Nanobody designs against 7,8-dihydroneopterin aldolase

The target was 7,8-dihydroneopterin aldolase from Bacteroidota: MLTVHLEDLVFHAHHGVYSGESAVGNSFQVSLSVSYDEENIKLNDLQNVINYEELYNIVKKRMAIPMPLLEEVAESIIRKIRHEYAKIKKVSITILKLNAPIEGIHGKVGITLTKKFD

The starting nanobody, numbered sequentially along the chain like the target: QVQLQESGGGLVQPGGSLRLSCIASGRTDGIFIGGWFRQVPGKERTFVSGILLYAPIRYYVNSVKGRFTISRDRAKNTVYLQMNSLKPEDTAVYYCAAFVPVTDQTYWGQGTQVTVSS

Predicted starting complex, target first:
């Protein structure tokens, strides 16, 4: 099983349920991993099996669509990736809000959604 | 045209760590993909990890996922493999590889021995 990682992508987006938060926007850090079965992996085939530019564009486009819950954004991204790549066995996405507007919190706050497919 | 030199191998106890380095020299401007393979005597060389040099995309086989981290320093023409939580089954000769898409050529280093035993 081979896993492709896109790590620590940063986007400015307008997700959230609070009108002030969604209007101003926030910075989000997205990490994506996609796993599939592959044998006899060759270096020259890595970028041709799953198009990393398509993966990045899926994330970028979905992050640009405001949604009240990060789980909805994550589900939307996973569904699109599965639609585009039927051979995928597992997708995991982590979306973290940077500098969460919660007094006393100095870390990243967000979700991880993982889906496995037969 | 492209020469690769590995370093950082050695003997380590189970659970230990090693960091492999691969320095590229010669006509390095065409290298788009760097990677690591490993070989146990009597078996074929197998893929371990890969990285795109111009995108934040990394690849891992499942057996090393979460334990190994591939990274790059483009200014130094160097690719690294941080190997943590080493197991006896990680014992092998580790080879650096570089792929140049324009010429469809894969270049190989000479290999560095990694031995994990008590």
């Amino acid at each position: 099983m081979l896993t492709v990682h896109l790590e620590d992508l940063v986007f400015h987006a307008h997700h959230g349920v609070y009108s002030g938060e969604s209007a101003v926007g926030n910075s989000f850090q997205v990490s994506l991993s996609v796993s599939y079965d592959e044998e006899n992996i060759k270096l020259n085939d890595l970028q041709n099996v799953i198009n990393y530019e398509e993966l990045y564009n899926i994330v970028k486009k979905r992050m640009a669509i405001p949604m009240p819950l990060l789980e909805e954004v994550a589900e939307s991204i996973i569904r699109k990736i599965r639609h585009e790549y039927a051979k995928i066995k597992k997708v995991s996405i982590t979306i973290l809000k940077l500098n969460a507007p919660i007094e006393g919190i100095h870390g990243k706050v967000g979700i991880t959604l993982t889906k496995k497919f037969d | 045209q492209v020469q690769l030199q590995e370093s950082g191998g050695g003997l380590v106890q189970p659970g230990g760590s090693l960091r492999l380095s691969c320095i590229a020299s010669g006509r390095t401007d065409g290298i788009f993909i760097g990677g690591w393979f490993r070989q146990v005597p009597g078996k074929e060389r197998t893929f371990v990890s890969g990285i795109l040099l111009y995108a934040p995309i990394r690849y891992y086989v499942n057996s090393v996922k979460g334990r190994f981290t591939i990274s790059r320093d483009r200014a130094k023409n160097t690719v690294y493999l941080q190997m943590n939580s080493l197991k006896p089954e990680d014992t092998a000769v580790y080879y650096c590889a570089a792929f140049v898409p324009v010429t469809d050529q894969t270049y190989w280093g000479q290999g560095t021995q990694v031995t994990v035993s008590s």

All structures and effects here came from a structure prediction model and its scoring of the interface, and none was confirmed by experiment.

The first design, I33M, was predicted to diminish binding sharply. In the parent sequence, I33 of CDR1 lay against target L43 and Q47, and with methionine there the model could no longer place the nanobody with confidence. Both residues are hydrophobic, so shape was the likelier problem: a compact, branched side chain had given way to a longer, more flexible one.

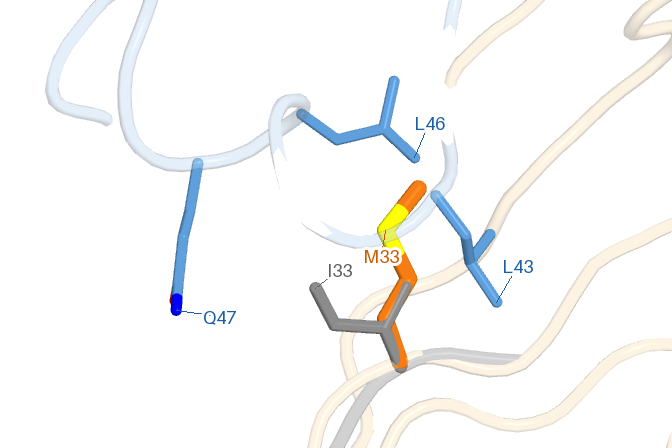
I33M overlaid on the parent's pose near target L43, L46 and Q47, with the old side chain in gray, the new one in orange and target residues in blue. Only one of the repeated predictions is pictured each time, with dashes for its possible hydrogen bonds; only those that persist from model to model count as bonds in the text.

P56G, in CDR2, was far inferior by the score. The proline had only grazed target H5, L6, E7 and L9, yet the glycine design had no reliable docking. Such light contacts hardly explained the loss. Proline restricts the backbone and glycine frees it, so the ring may have been holding CDR2 in a shape that suited the target.

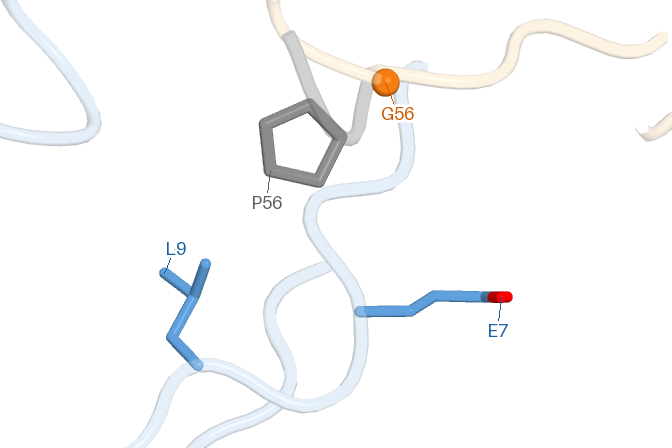
P56G overlaid on the parent's pose, with target E7 and L9.

The triple mutation L52S/R58Y/Y59H was predicted to be severely damaging. All three positions belonged to CDR2. Nanobody L52 had rested on target Y52, while R58 made a main-chain hydrogen bond with target H5 and a salt bridge with E7. Nanobody Y59 had covered target L2, V4 and L46. The design removed the positive charge and put smaller, more polar side chains at two hydrophobic contacts, and no dependable complex emerged. Any of the three could have been responsible.

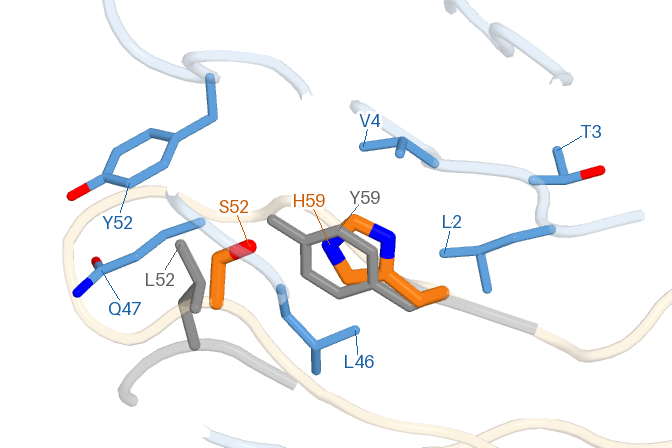
L52S and Y59H overlaid on the parent's pose, with target L2, T3, V4, L46, Q47 and Y52.

A97M, at the base of CDR3, also fell far below the parent sequence by the score. The alanine had just reached target L43, and the methionine left the binding mode uncertain. Nanobody I33, F37 and F99 already surrounded that leucine, so there was probably too little room for a long side chain.

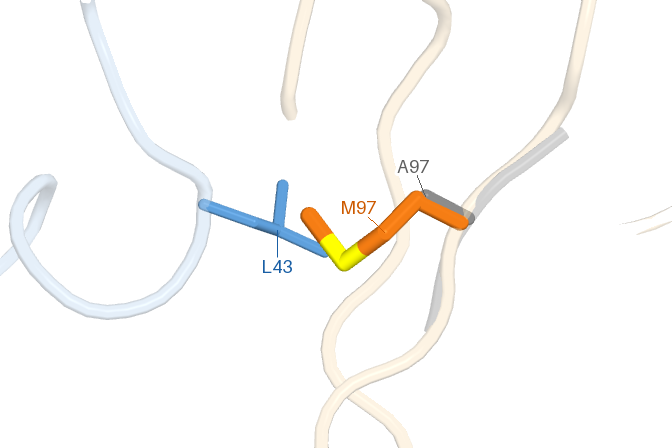
A97M overlaid on the parent's pose beside target L43.

D104N was predicted to be tolerated, with essentially no change. This CDR3 residue brushed target N44 both as aspartate and as asparagine. The mutation removed a negative charge while preserving size, which suggested that the charge mattered little at so marginal a contact. The starting sequence remained the parent.

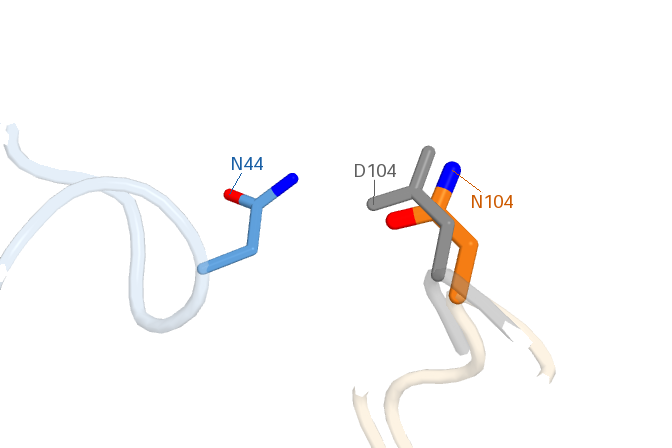
D104N beside target N44.

F99W/T103I/D104N was predicted to boost binding, and it became the parent sequence. Within CDR3, W99 lay against target L43 and N44, just as the phenylalanine had. Position 103 made no consistent contact with either side chain, and position 104 still only skimmed target N44. The broader ring of tryptophan was a plausible source of the gain, since D104N alone had been neutral, but this design could not separate the three mutations.

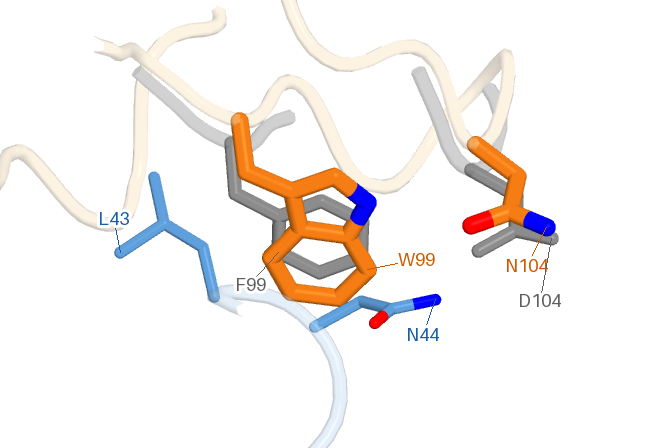
F99W and D104N with target L43 and N44.

By the score, A97G was inferior to this new parent. Nanobody A97 now sat properly against target L43, and removing its methyl group reduced that to a glancing contact. Nanobody I33 picked up a contact with target L46, but this did not make up the difference. Together with A97M, the result suggested a small space that alanine filled, glycine left partly empty and methionine overfilled. Alanine was retained.

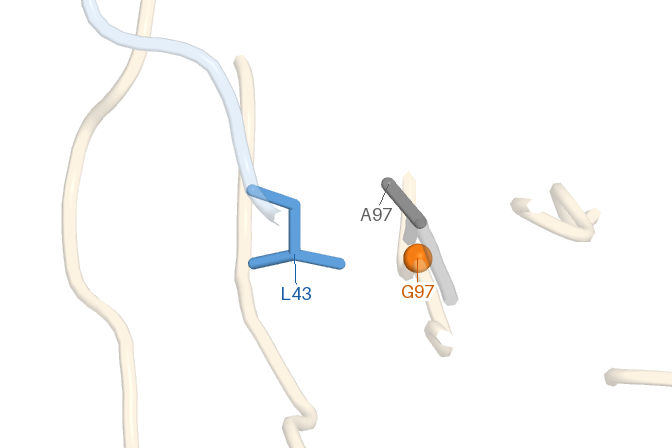
A97G beside target L43.

I57Y was predicted to do heavy damage to binding. The isoleucine in CDR2 had fitted against target L6 and Y52, whereas the tyrosine design yielded no trustworthy pose. A large, rigid ring probably could not be accommodated there, and it would have been awkward right beside the main-chain hydrogen bond from nanobody R58 to target H5.

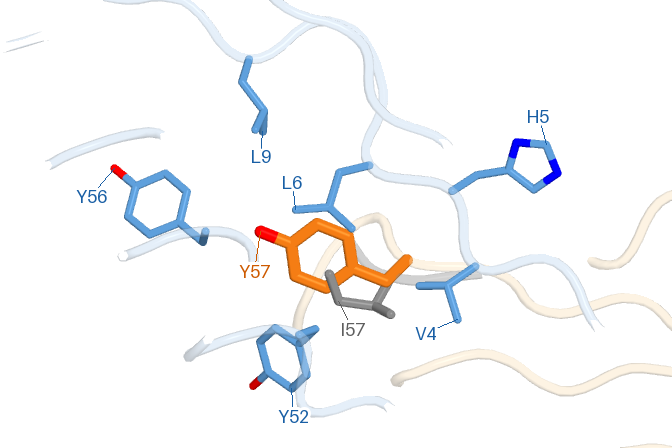
I57Y among target V4, H5, L6, L9, Y52 and Y56.

The reversion W99F was predicted to diminish binding. Either aromatic residue contacted target L43 and N44, so the partners stayed the same, and I would infer that the larger indole covered them more fully. Because nanobody I103 and N104 were left in place, this design isolated position 99 and showed that tryptophan contributed to the earlier gain. W99 stayed in the parent sequence.

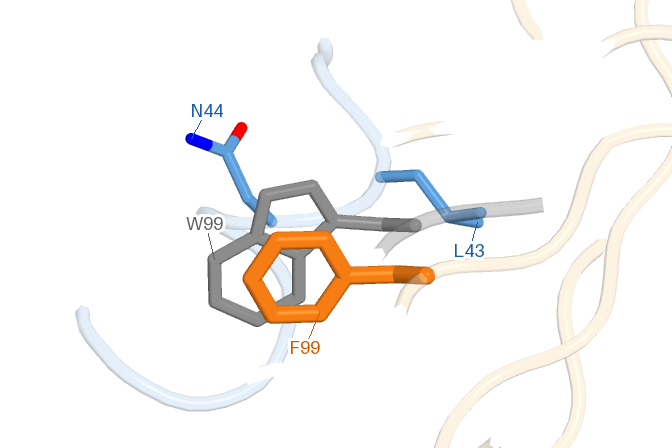
W99F against target L43 and N44.

I57V proved superior by the score and was carried forward. Valine kept both of the isoleucine's contacts, with target L6 and Y52, so no new partner accounted for the improvement. It has the same branched, hydrophobic character with one carbon fewer. Considered alongside the tyrosine result, that pointed to a tight site where a shorter side chain may have let CDR2 settle more comfortably against the target strand.

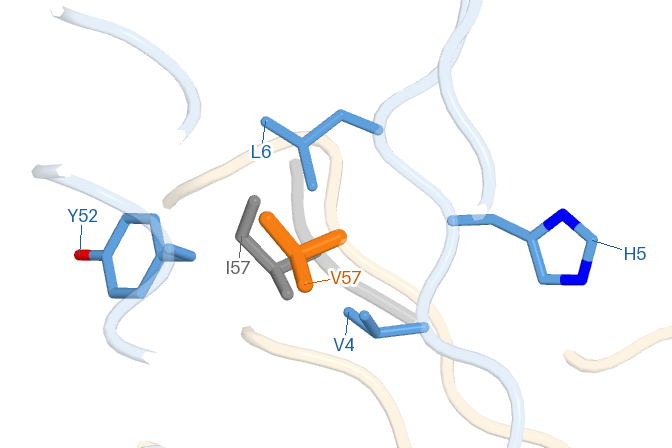
I57V with target V4, H5, L6 and Y52.

For G35Y/V57T/R58A, the prediction was a steep loss of binding. Nanobody G35 in CDR1 had lain just within reach of target L43, V57 had met L6 and Y52, and R58 had bonded to H5 and E7. The mutated nanobody could not be docked convincingly. Tyrosine added a whole ring near the enclosed leucine, threonine brought a hydroxyl into a hydrophobic contact, and alanine could not form the salt bridge. Each was a plausible liability, though their shares could not be told apart.

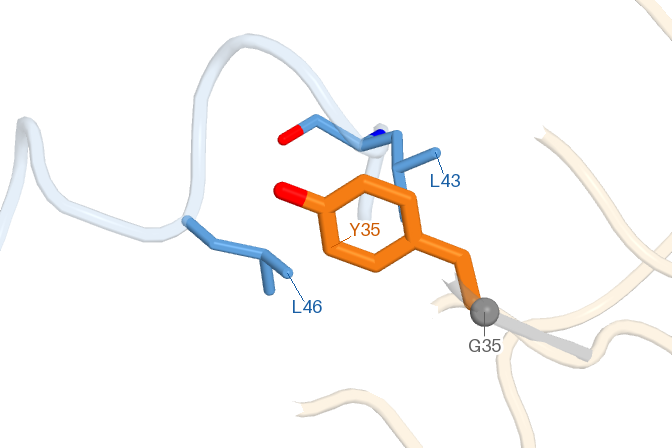
G35Y overlaid on the parent's pose, with target L43 and L46.

G34Y/G35Y/A98F was likewise predicted to be very damaging. The two CDR1 glycines and the CDR3 alanine had each made only faint contact with target L43, and with three aromatic rings in their place the model found no secure arrangement of the complex. A faint contact need not mean spare room. These small residues may have formed the floor of the hollow that received the leucine, or been needed for the nanobody's own packing.

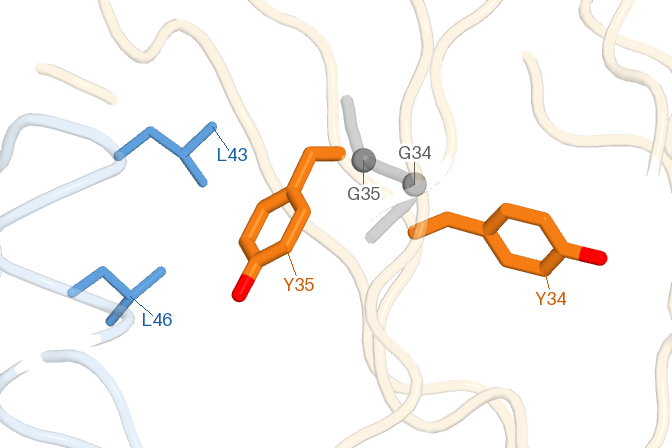
G34Y and G35Y near target L43 and L46.

F32M/P56Y/A98I scored far below the parent sequence. Nanobody F32 in CDR1 had been at the fringe of target Q47 and Y52, and A98 at the fringe of L43. In this parent, the backbone of P56 formed a hydrogen bond with target E7. The mutant's position on the target was unresolved. Losing the proline could have loosened CDR2, as suspected for P56G, but the extra bulk at 98 and the missing ring at 32 were also candidates.

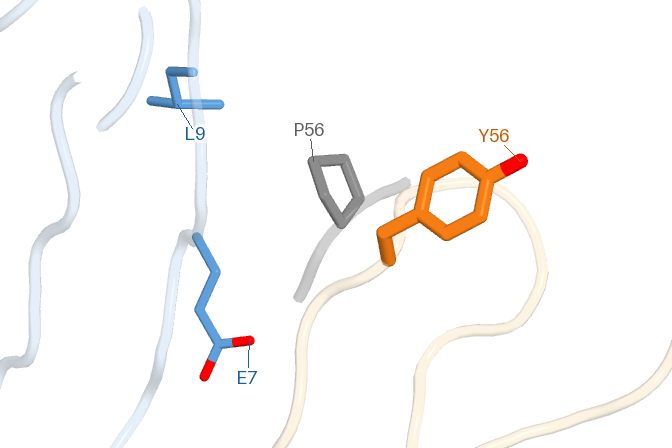
P56Y near target E7 and L9.

L52V was predicted to be advantageous and gave the next parent sequence. The CDR2 valine lay against target Y52, as the leucine had, and framework F47 of the nanobody gained a contact with target L43. The shorter side chain may have allowed a small adjustment in seating that closed the interface elsewhere. Unlike the serine tried earlier with two other mutations, valine reduced the size while still offering the tyrosine ring a hydrophobic surface.

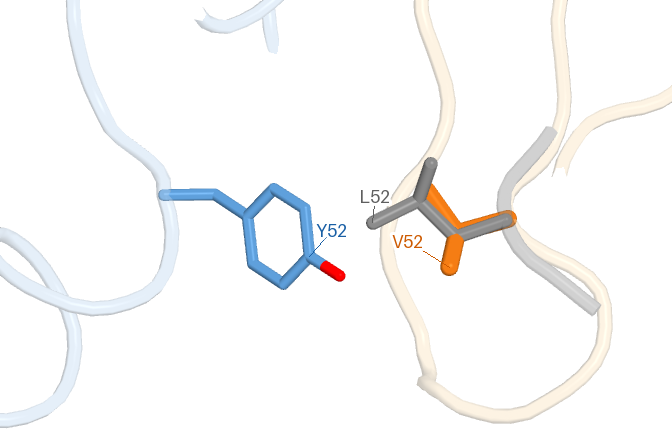
Nanobody L52V against target Y52.

With F32Y/G35M/A98L, predicted binding was greatly diminished. The original nanobody residues had made only slight contacts, F32 with target Q47 and Y52, and G35 and A98 with L43. No well-defined complex survived their replacement. The added hydroxyl at 32 could not be judged separately, but the design again put bulk at 35 and 98, consistent with crowding around the target leucine.

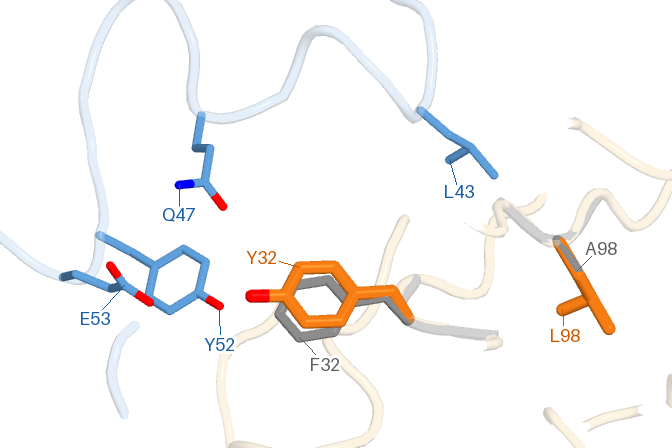
F32Y and A98L overlaid on the parent's pose, with target L43, Q47, Y52 and E53.

R58P on its own was predicted to be highly damaging. The CDR2 arginine had lain along target E7, formed a salt bridge with it, and made a main-chain hydrogen bond with H5. The proline design lacked a credible pose. Proline has neither a charge nor a backbone NH, and it fits poorly in paired strands, so it probably disrupted both the side-chain and the main-chain interactions. This made it an unclean test of the salt bridge itself.

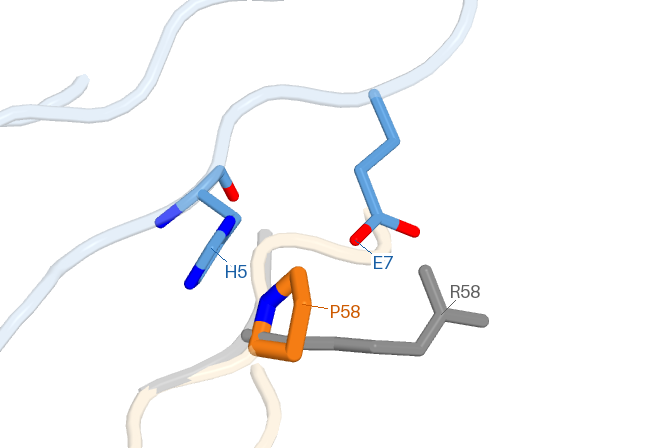
R58P overlaid on the parent's pose, with target H5 and E7.

P56G/Y59E/N104V was markedly inferior by the score, and its docking was again uncertain. In the parent sequence, nanobody P56 had made its backbone hydrogen bond with target E7, Y59 had covered L2, V4 and L46, and N104 had by now formed a hydrogen bond with N44. Glutamate placed a charge against a hydrophobic patch, and valine had no polar side chain to offer the target asparagine. Still, P56G alone had caused a large loss in the starting sequence, so the other two mutations were not necessarily to blame.

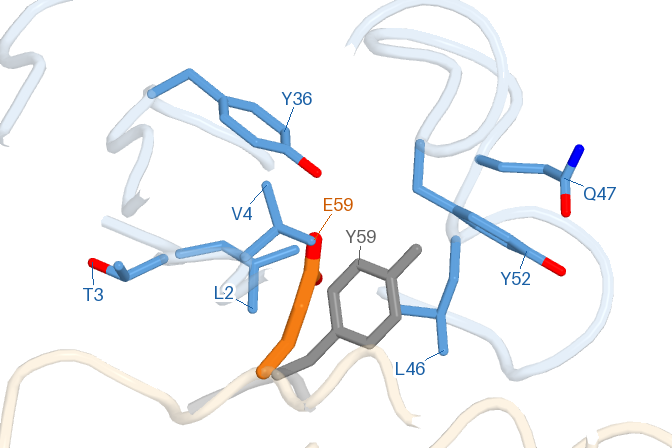
Y59E overlaid on the parent's pose, with target L2, T3, V4, Y36, L46, Q47 and Y52.

The best design overall carried L52V/I57V/F99W/T103I/D104N. It was far superior to the starting nanobody by the score, and its interface was predicted with confidence.

Its sequence was: QVQLQESGGGLVQPGGSLRLSCIASGRTDGIFIGGWFRQVPGKERTFVSGIVLYAPVRYYVNSVKGRFTISRDRAKNTVYLQMNSLKPEDTAVYYCAAWVPVINQTYWGQGTQVTVSS

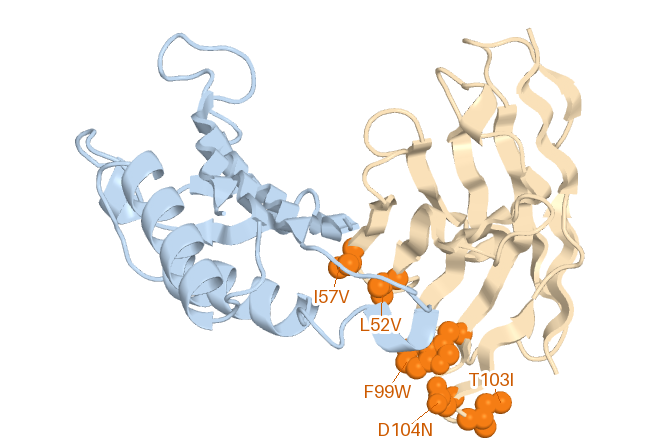
The whole final complex, with the target in pale blue, the nanobody in pale orange and the side chains that differ from the start as orange spheres.

The predictions favored a binder that paired with the target's N-terminal strand while enclosing L43 on a neighboring helix. Along the strand, nanobody P56, R58, Y60 and N62 made main-chain hydrogen bonds with target E7, H5, T3 and M1, respectively. Proline was preferred at 56, and arginine at 58 supplied a positive partner for target E7. The ring of nanobody Y59 covered target L2, V4 and L46, while small, branched hydrophobic residues suited target L6 and Y52, with valine preferred at both 52 and 57. Nanobody K65 touched target T3 but sat near the like charge of K90, and no design tested that position.

Around target L43, the favored arrangement combined the aromatic walls of nanobody F37, F47 and W99 with alanine at 97, and kept I33 against nearby target L46. Tryptophan was preferable to phenylalanine at 99. Nanobody N104 offered a hydrogen bond to target N44, although neither it nor I103 showed a benefit of its own. The predictions argued against methionine at 33, methionine or glycine at 97, tyrosine at 57, glycine at 56 and proline at 58. They also disfavored bulk at 34, 35 and 98 and polar replacements at 52, 57 and 59, though that evidence came only from combined mutations.